User: The target is phytanoyl-CoA dioxygenase from a Euryarchaeota archaeon.

Target sequence: MNYDIENFNELGYVIVTDFMSKEEHFNINQECHIQTALATSLKENKNGWVMNSPNNPCKLDGAFKSNDTFRGVASNPTLKSIAKKLLGKKDIDTYISKFFPMVPKEGFSVDWHQDNYYIGADSSKLISCDFFVNGATKENGCLRIIPESHRNIHDHEKESHGFFRWMNVNETHPSIIDIEMEQPFAVFFDVNLVHGCYRNTSEASYRYSIAWEYIDRKYIPKTHNGHQSQDRLRVQ

Starting minibinder: MTEKEKRREAYSRIAIAALEEVKEKGLLSEEEKKKLVERFKEMKEKMEKEGDDLFAVRLLEQLIKVLER

A model of the two together, with the target as the first chain:
């Protein structure tokens, strides 16, 4: 287990490795394969799936509500402990949950954005967490971040498939970090941190990821759109 | 067979192989296997009622066979 939360407030993120048993990983990975294969039967959005195009799944919304194996990731003792420390709270929930198959050759990039633009919450009450089931590389669609970018919320515009993007990001910005790792890992980041991911151009590499927020159990967001997430669940 | 159909078949083979590996390694208790079988059967029945793609129905049948054999 390797992580450094001391600099989280300054940098806006922390990377966590070596927290999952082989048994836990095998069970999650096989569920990712099964759900991805089943989703290729879909021609349009259905059952929480958002499709890039017919037979090409983009993301599963409400992943923790519909899938107990995915939900179990948020109850990992190490991830739970870090989330409680970063929030300064004993009682936490998950707020929004998604599964991204990022299949070979057909996984689309996600443009630069800040999760909290959409959520509209007190950023001290939520922490984003992304779990990369088999690691990630630039070739298969790794995460991209801009450290220290969590201090301001920028205007976004709506994109296809329900995503939002921040306009005018300089792709050669010297502070951009590509988070590449050949082993399973998680990234905790401030809900205001600017991030995105490359597309998957690899021939055979799946870049499965599961993304959610941990949230203070007592906090009820007053959202821009006047509704709280229907995916909210307790972490035990 | 189209490129999309080849990819769908590849995804299915990977999913089946992954489940076989988890089972072979003893990573599923008998209770867990039972719950998975029940879940897959429920999904299959729903897809059959809704007239969904037979590809998904066949995949679920194969996954059930892995768990039950």
């Amino acid at each position: 287990m390797n992580y450094d939360i001391e600099n989280f407030n300054e940098l806006g993120y922390v990377i966590v490795t070596d927290f999952m048993s082989k048994e836990e990983h095998f069970n999650i990975n096989q569920e990712c394969h099964i759900q991805t294969a089943l989703a290729t039967s879909l021609k349009e959005n259905k059952n929480g799936w958002v499709m890039n195009s017919p037979n090409n799944p983009c993301k599963l919304d409400g992943a923790f509500k519909s899938n107990d194996t995915f939900r179990g990731v948020a109850s990992n003792p190490t991830l739970k402990s870090i989330a409680k420390k970063l929030l300064g709270k004993k009682d936490i929930d998950t707020y929004i949950s998604k599964f991204f198959p990022m299949v070979p050759k057909e996984g689309f990039s996600v443009d630069w954005h800040q999760d909290n633009y959409y959520i509209g919450a007190d950023s001290s009450k939520l922490i984003s967490c992304d779990f990369f089931v088999n690691g990630a590389t630039k070739e298969n669609g790794c995460l991209r971040i801009i450290p220290e970018s969590h201090r301001n919320i920028h205007d976004h515009e709506k994109e296809s498939h329900g995503f939002f993007r921040w306009m005018n990001v300089n792709e050669t910005h010297p502070s951009i970090i590509d988070i590449e790792m050949e082993q399973p890992f998680a990234v905790f980041f401030d809900v205001n941190l600017v991030h995105g991911c490359y597309r998957n151009t690899s021939e055979a590499s799946y870049r499965y990821s599961i993304a959610w927020e941990y949230i203070d159990r007592k906090y009820i967001p007053k959202t821009h759109n006047g509704h709280q997430s229907q995916d909210r669940l307790r972490v035990q | 067979m189209t490129e999309k159909e080849k990819r769908r078949e590849a995804y299915s083979r990977i999913a089946i192989a992954a489940l076989e590996e988890v089972k072979e390694k003893g990573l599923l208790s008998e209770e867990e296997k039972k719950k998975l079988v029940e879940r897959f059967k429920e999904m299959k029945e729903k897809m059959e009622k809704e007239g969904d793609d037979l590809f998904a129905v066949r995949l679920l049948e194969q996954l059930i066979k892995v768990l039950e054999r």

Model: All structures and binding effects here are predictions from modelled interfaces, not measurements.

User: What do Y11L, I14L, V22A and F40Y do to the binder?

Model: The calculation favors this mutant, making it the best design so far. In the first helix, Leu11 keeps the old tyrosine's contacts with target Ala37 and Tyr206, and trades Thr40 and Val103 for His33 and Thr36. Leu14 holds His33 but loses Tyr206, and Ala22 holds Phe26 but loses Gln30. In the second helix, Tyr40 rests on target Ile34, as phenylalanine did. Smaller side chains may seat the first helix better, though no mutation can be credited alone.

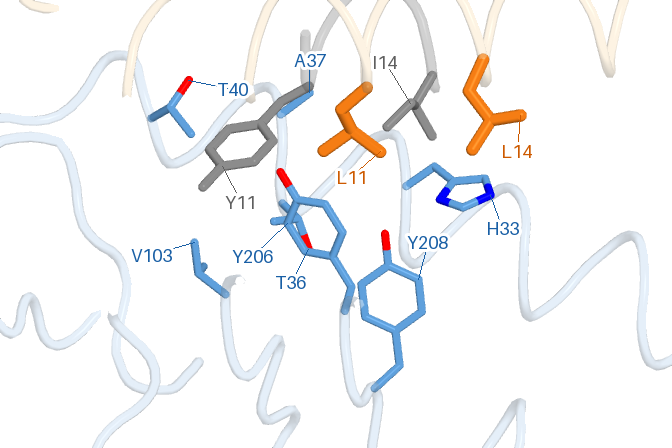
Y11L and I14L (old side chains gray, new ones orange) near target His33, Thr36, Ala37 and Tyr206 (blue). Here and below, any dashes link polar atoms that lie close in one sampled model; some don't hold up in repeat predictions, and the text doesn't count them.

User: What about I16S on top of that?

Model: It is favored too, and is carried forward. Neither isoleucine nor serine at this first-helix position makes steady contact with the target. Binder Lys4 and Arg7 change partners, but the contacts don't clearly explain the gain.

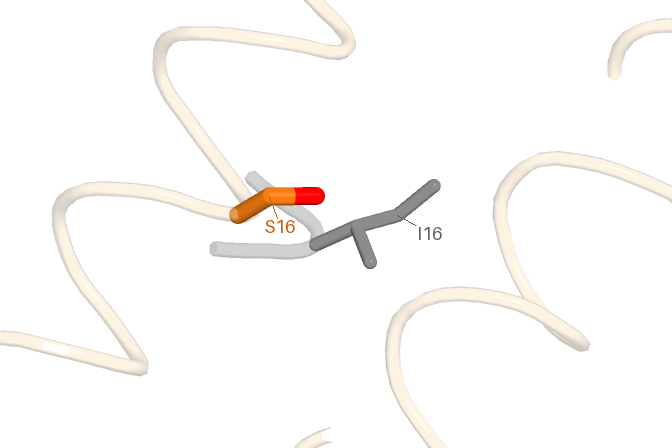
I16S, with no target residue close enough to draw.

User: How do E3T, A18L, L19I and A22N fare?

Model: They are strongly disfavored and are dropped. All lie in the first helix. Thr3 loses the glutamate's salt bridge to target Lys105. Leu18 presses on target Phe26, Asn29 and Gln30, where alanine made only faint contact, while Ile19 and Asn22 stay on Phe26. Crowding, or a polar amide against that ring, could be responsible.

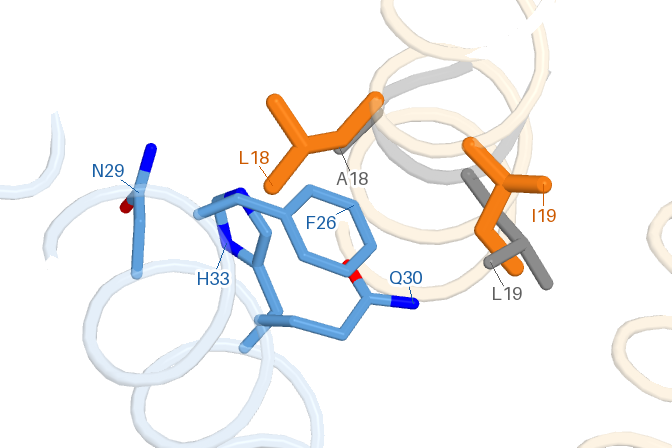
A18L and L19I beside target Phe26, Asn29, Gln30 and His33.

User: And A56V with L59F?

Model: This pair is favored by the calculation and joins the best design so far. In the third helix, Ala56 only grazed target Leu38, and Leu59 only grazed Ala37. Now Val56 sits against Leu38, and Phe59 covers Ile34 and Ala37. The larger nonpolar side chains plausibly fill space over this hydrophobic patch.

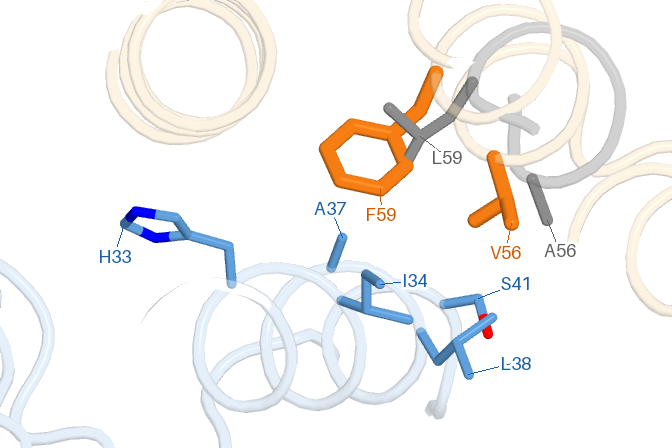
A56V and L59F near target Ile34, Ala37 and Leu38.

User: What happens with L11I?

Model: The calculation is essentially indifferent, so the binder keeps Leu11. Isoleucine still meets target His33, Ala37 and Tyr206, losing Thr36. This site seems to accept either aliphatic shape.

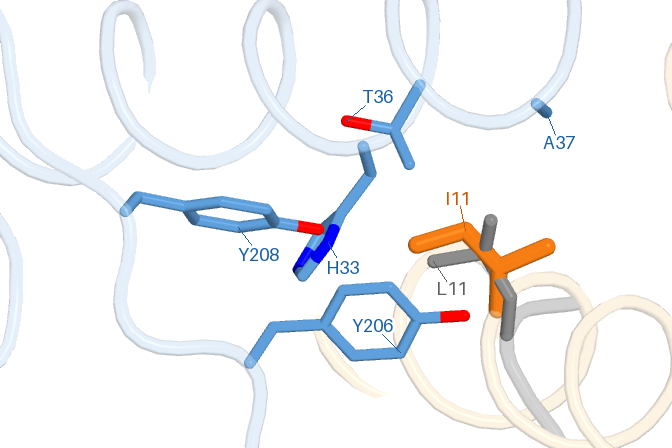
L11I among target His33, Thr36, Ala37 and Tyr206.

User: How about R8K, L14P, L19I and V56L?

Model: That mutant is disfavored and set aside. Lys8 loses the arginine's hydrogen bond and packing with target Thr40. Pro14 only brushes His33, whereas leucine lay against both His33 and Tyr206. Ile19 stays on target Phe26, and Leu56 reaches Ala37 as well as Leu38. Proline is a likely culprit because it interrupts a helix's backbone hydrogen bonds, but it isn't tested alone.

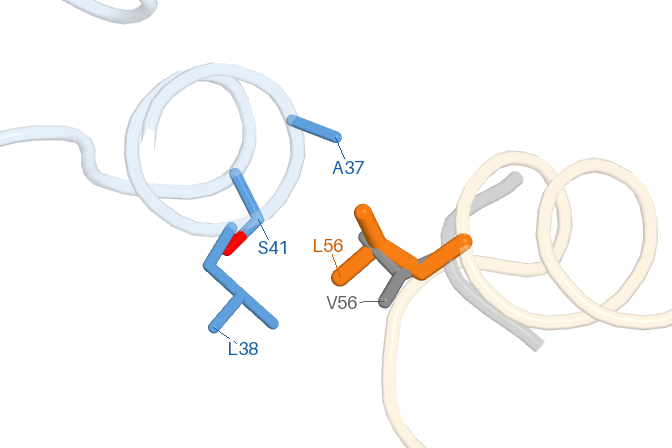
V56L beside target Ala37, Leu38 and Ser41.

User: What do A22F and L63F do?

Model: The calculation disfavors them heavily, and neither is kept. Phe22 touches target Phe26, as alanine did. In the third helix, Phe63 lies against target Gln30 and Ile34, which leucine scarcely reached. Meanwhile, binder Arg7 loses its backbone hydrogen bond to target Tyr206. The rings may be too bulky for the binder to settle in place.

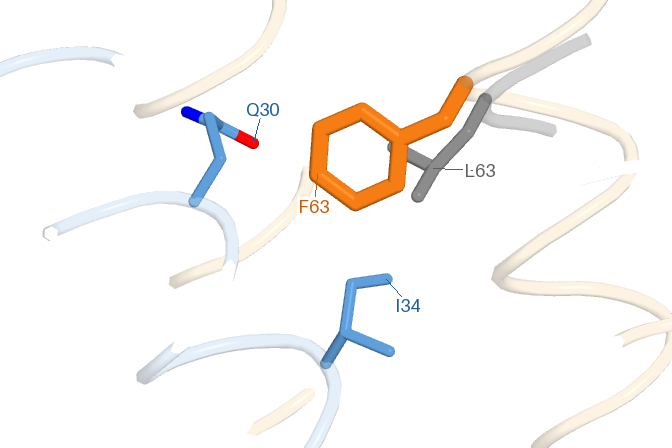
L63F against target Gln30 and Ile34.

User: What about K4L and R7A?

Model: Together they are favored, giving a new best design so far. Near the start of the first helix, Leu4 rests on target Asn55, replacing lysine's hydrogen bond to the Pro54 backbone. Ala7 gives up arginine's salt bridge to target Glu106 but keeps the Pro104 contact and the backbone hydrogen bond to Tyr206. Binder Glu3 now lies against target Lys105 and Glu106. A close fit to these loops may matter more than the salt bridge.

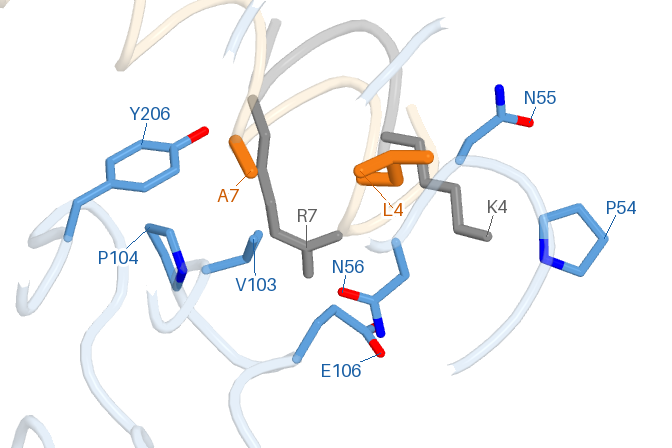
K4L and R7A near target Pro54, Asn55, Pro104, Glu106 and Tyr206.

User: How does L4K fare with F55I?

Model: It is strongly disfavored, and both mutations are discarded. Lys4 trades the contact with target Asn55 for a hydrogen bond to the Pro54 backbone. In the third helix, Phe55 lightly touched target Ala37 and Thr40, while isoleucine has no steady partner. Binder Ala7 also leaves target Pro104. These small contact changes don't readily explain so large a drop.

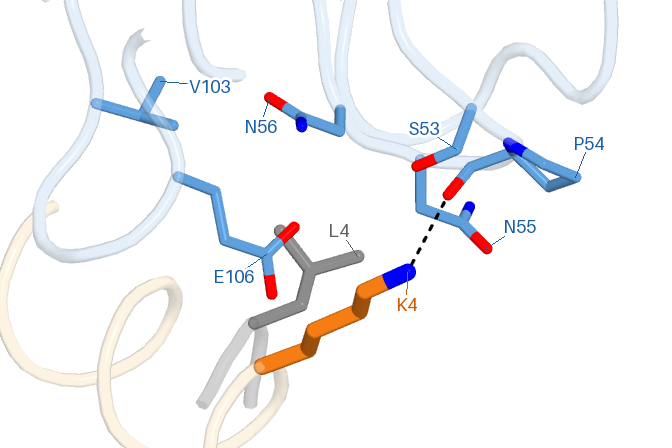
L4K near target Pro54, Asn55 and Glu106.

User: And L4K with M43L?

Model: This mutant is neither favored nor disfavored, so nothing is carried forward. Lys4 keeps the contact with target Asn55 and adds a salt bridge to Glu106. In the second helix, Leu43 only skims target Ile34, where methionine covered Ile34 and Leu38. The effects could cancel, but lysine is evidently tolerable here, which casts suspicion on F55I in the previous mutant.

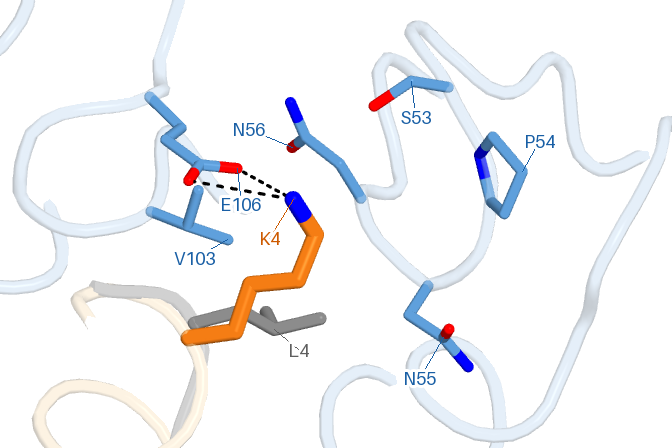
L4K beside target Asn55, Val103 and Glu106.

User: What comes of A7F and R39H?

Model: The calculation strongly disfavors the pair, so it is dropped. Phe7 still touches target Pro104 but loses alanine's backbone hydrogen bond to Tyr206. In the second helix, the shorter, mostly neutral His39 loses arginine's salt bridge to target Glu31. Either a ring wedged against the loop or the missing charge could account for the decline.

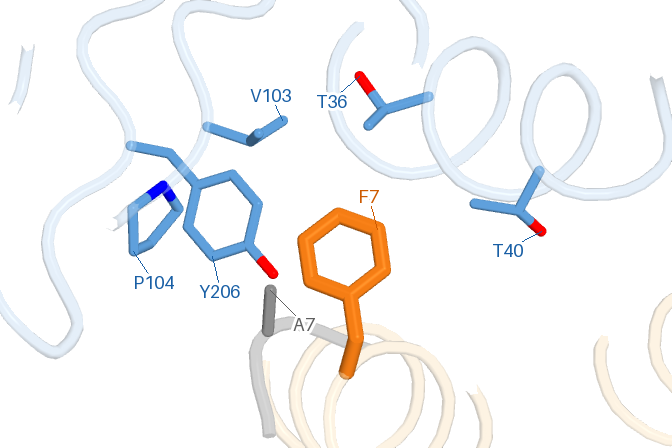
A7F near target Val103, Pro104 and Tyr206.

User: What about L4I and L11P?

Model: They are sharply disfavored, leaving the best design so far unchanged. Ile4 loses leucine's contact with target Asn55. Pro11 retains target Thr36, Ala37 and Tyr206 but loses His33. Proline may distort the first helix at the heart of the interface, although L4I could contribute.

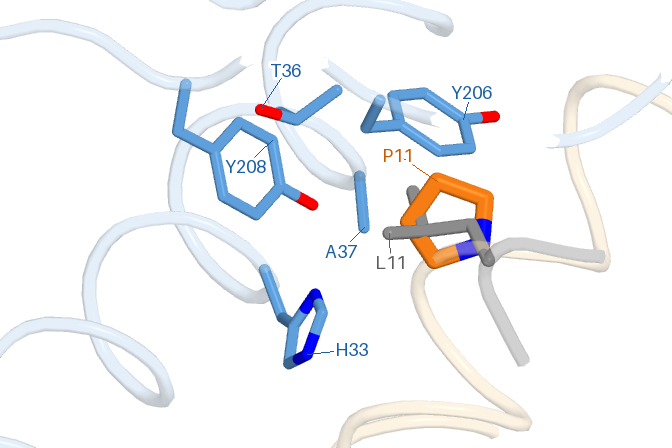
L11P among target His33, Thr36, Ala37 and Tyr206.

User: What does A15L do alone?

Model: It is strongly disfavored by the calculation, and alanine stays. Binder Ala15 sits against target His33, with a backbone hydrogen bond to Gln30. Leucine touches Gln30, His33 and Ile34, but that bond disappears. The helices probably approach too closely here to accommodate the extra bulk.

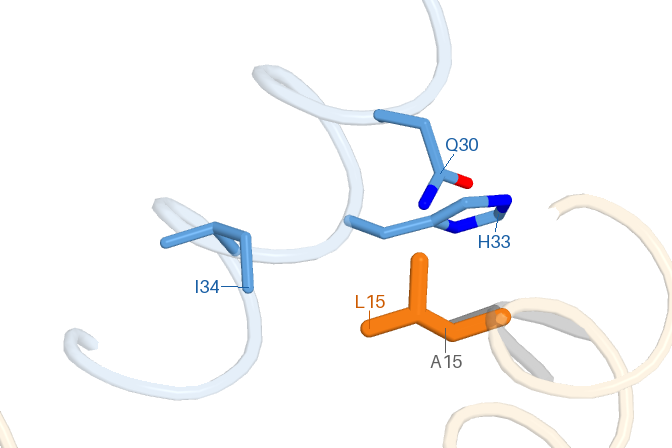
A15L against target Gln30, His33 and Ile34.

User: And R8K alone?

Model: The calculation shows no real preference, so Arg8 remains. Lysine still lies against target Thr40 but lacks arginine's hydrogen bond to it. That bond seems dispensable, suggesting that the earlier mutant containing R8K suffered from its other mutations.

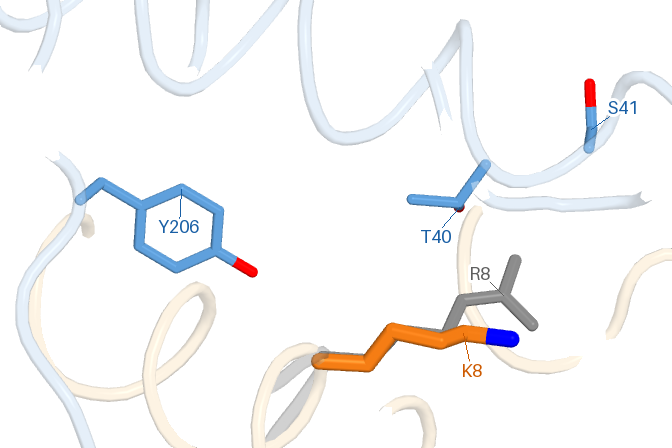
R8K near target Thr40, Ser41 and Tyr206.

User: How do L27P and Y40W fare?

Model: This mutant is heavily disfavored and is not kept. Pro27, in the loop after the first helix, touches target Lys22 as leucine did. Trp40 adds target Gln30 to tyrosine's contact with Ile34. The binder shifts on the target, and its Glu3 leaves target Lys105 and Glu106. A stiffer loop or the larger ring might force that movement.

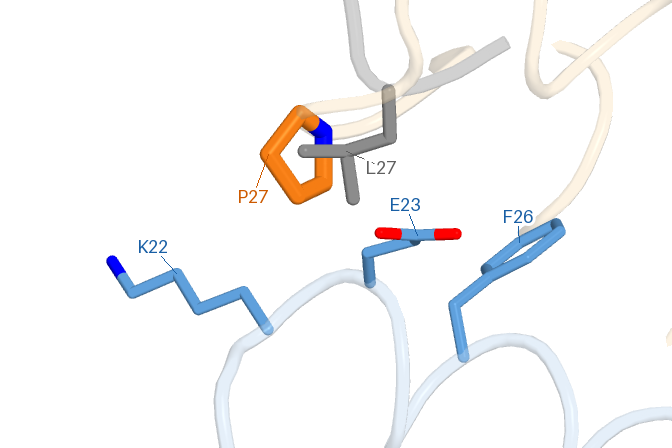
L27P near target Lys22, Glu23 and Phe26.

User: What about E3Q?

Model: It comes out about even in the calculation, so the binder keeps Glu3. Glutamine lies against target Lys105 and Glu106 just as glutamate does, without placing a negative charge near Glu203. Charge at this position appears to matter little in this design.

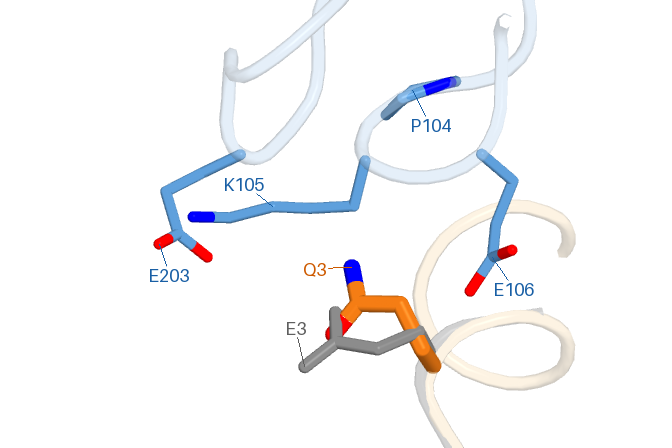
E3Q near target Lys105, Glu106 and Glu203.

User: Which design is best overall?

Model: The mutant that added K4L and R7A, which also carries Y11L, I14L, I16S, V22A, F40Y, A56V and L59F. The calculation strongly favors it over the start, and its interface is predicted with confidence.

Final sequence: MTELEKAREALSRLASAALEEAKEKGLLSEEEKKKLVERYKEMKEKMEKEGDDLFVVRFLEQLIKVLER

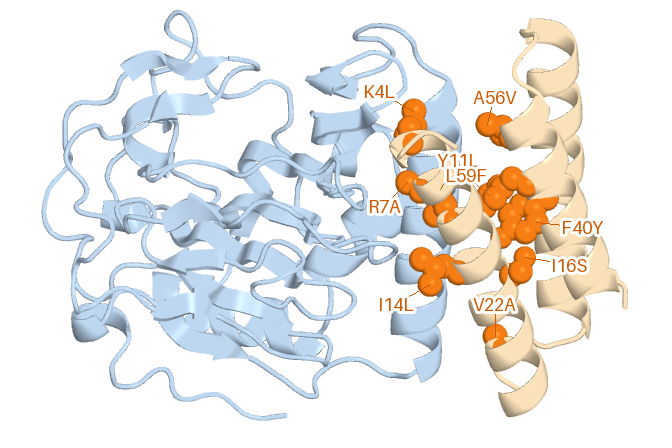
The final complex, with the target pale blue, the binder pale orange and side chains that differ from the start as orange spheres.

User: What does this target want from a binder?

Model: The predictions favor a close, largely nonpolar fit along the target helix running from Phe26 to Leu38. In the binder's first helix, that means leucine or isoleucine at 11, against target His33, Ala37 and Tyr206, and a small residue at 15, where alanine allows a backbone hydrogen bond to Gln30. The favored design also has alanine at 7 and 22, beside target Pro104 and Phe26 respectively, and Leu14 on Tyr206, though these were only changed in combination.

From the other helices, binder Tyr40, Met43, Val56 and Phe59 cover the target's hydrophobic Ile34, Ala37 and Leu38, while Arg39 pairs with Glu31. Binder positions 3, 4 and 8 look more forgiving, and serine is favored over isoleucine at 16, away from the interface.

The clearest thing to avoid is bulk at binder position 15. With less certainty, since other mutations accompanied them, the predictions also weigh against proline at 11, 14 or 27, phenylalanine at 7, 22 or 63, tryptophan at 40, and replacing Phe55 with isoleucine.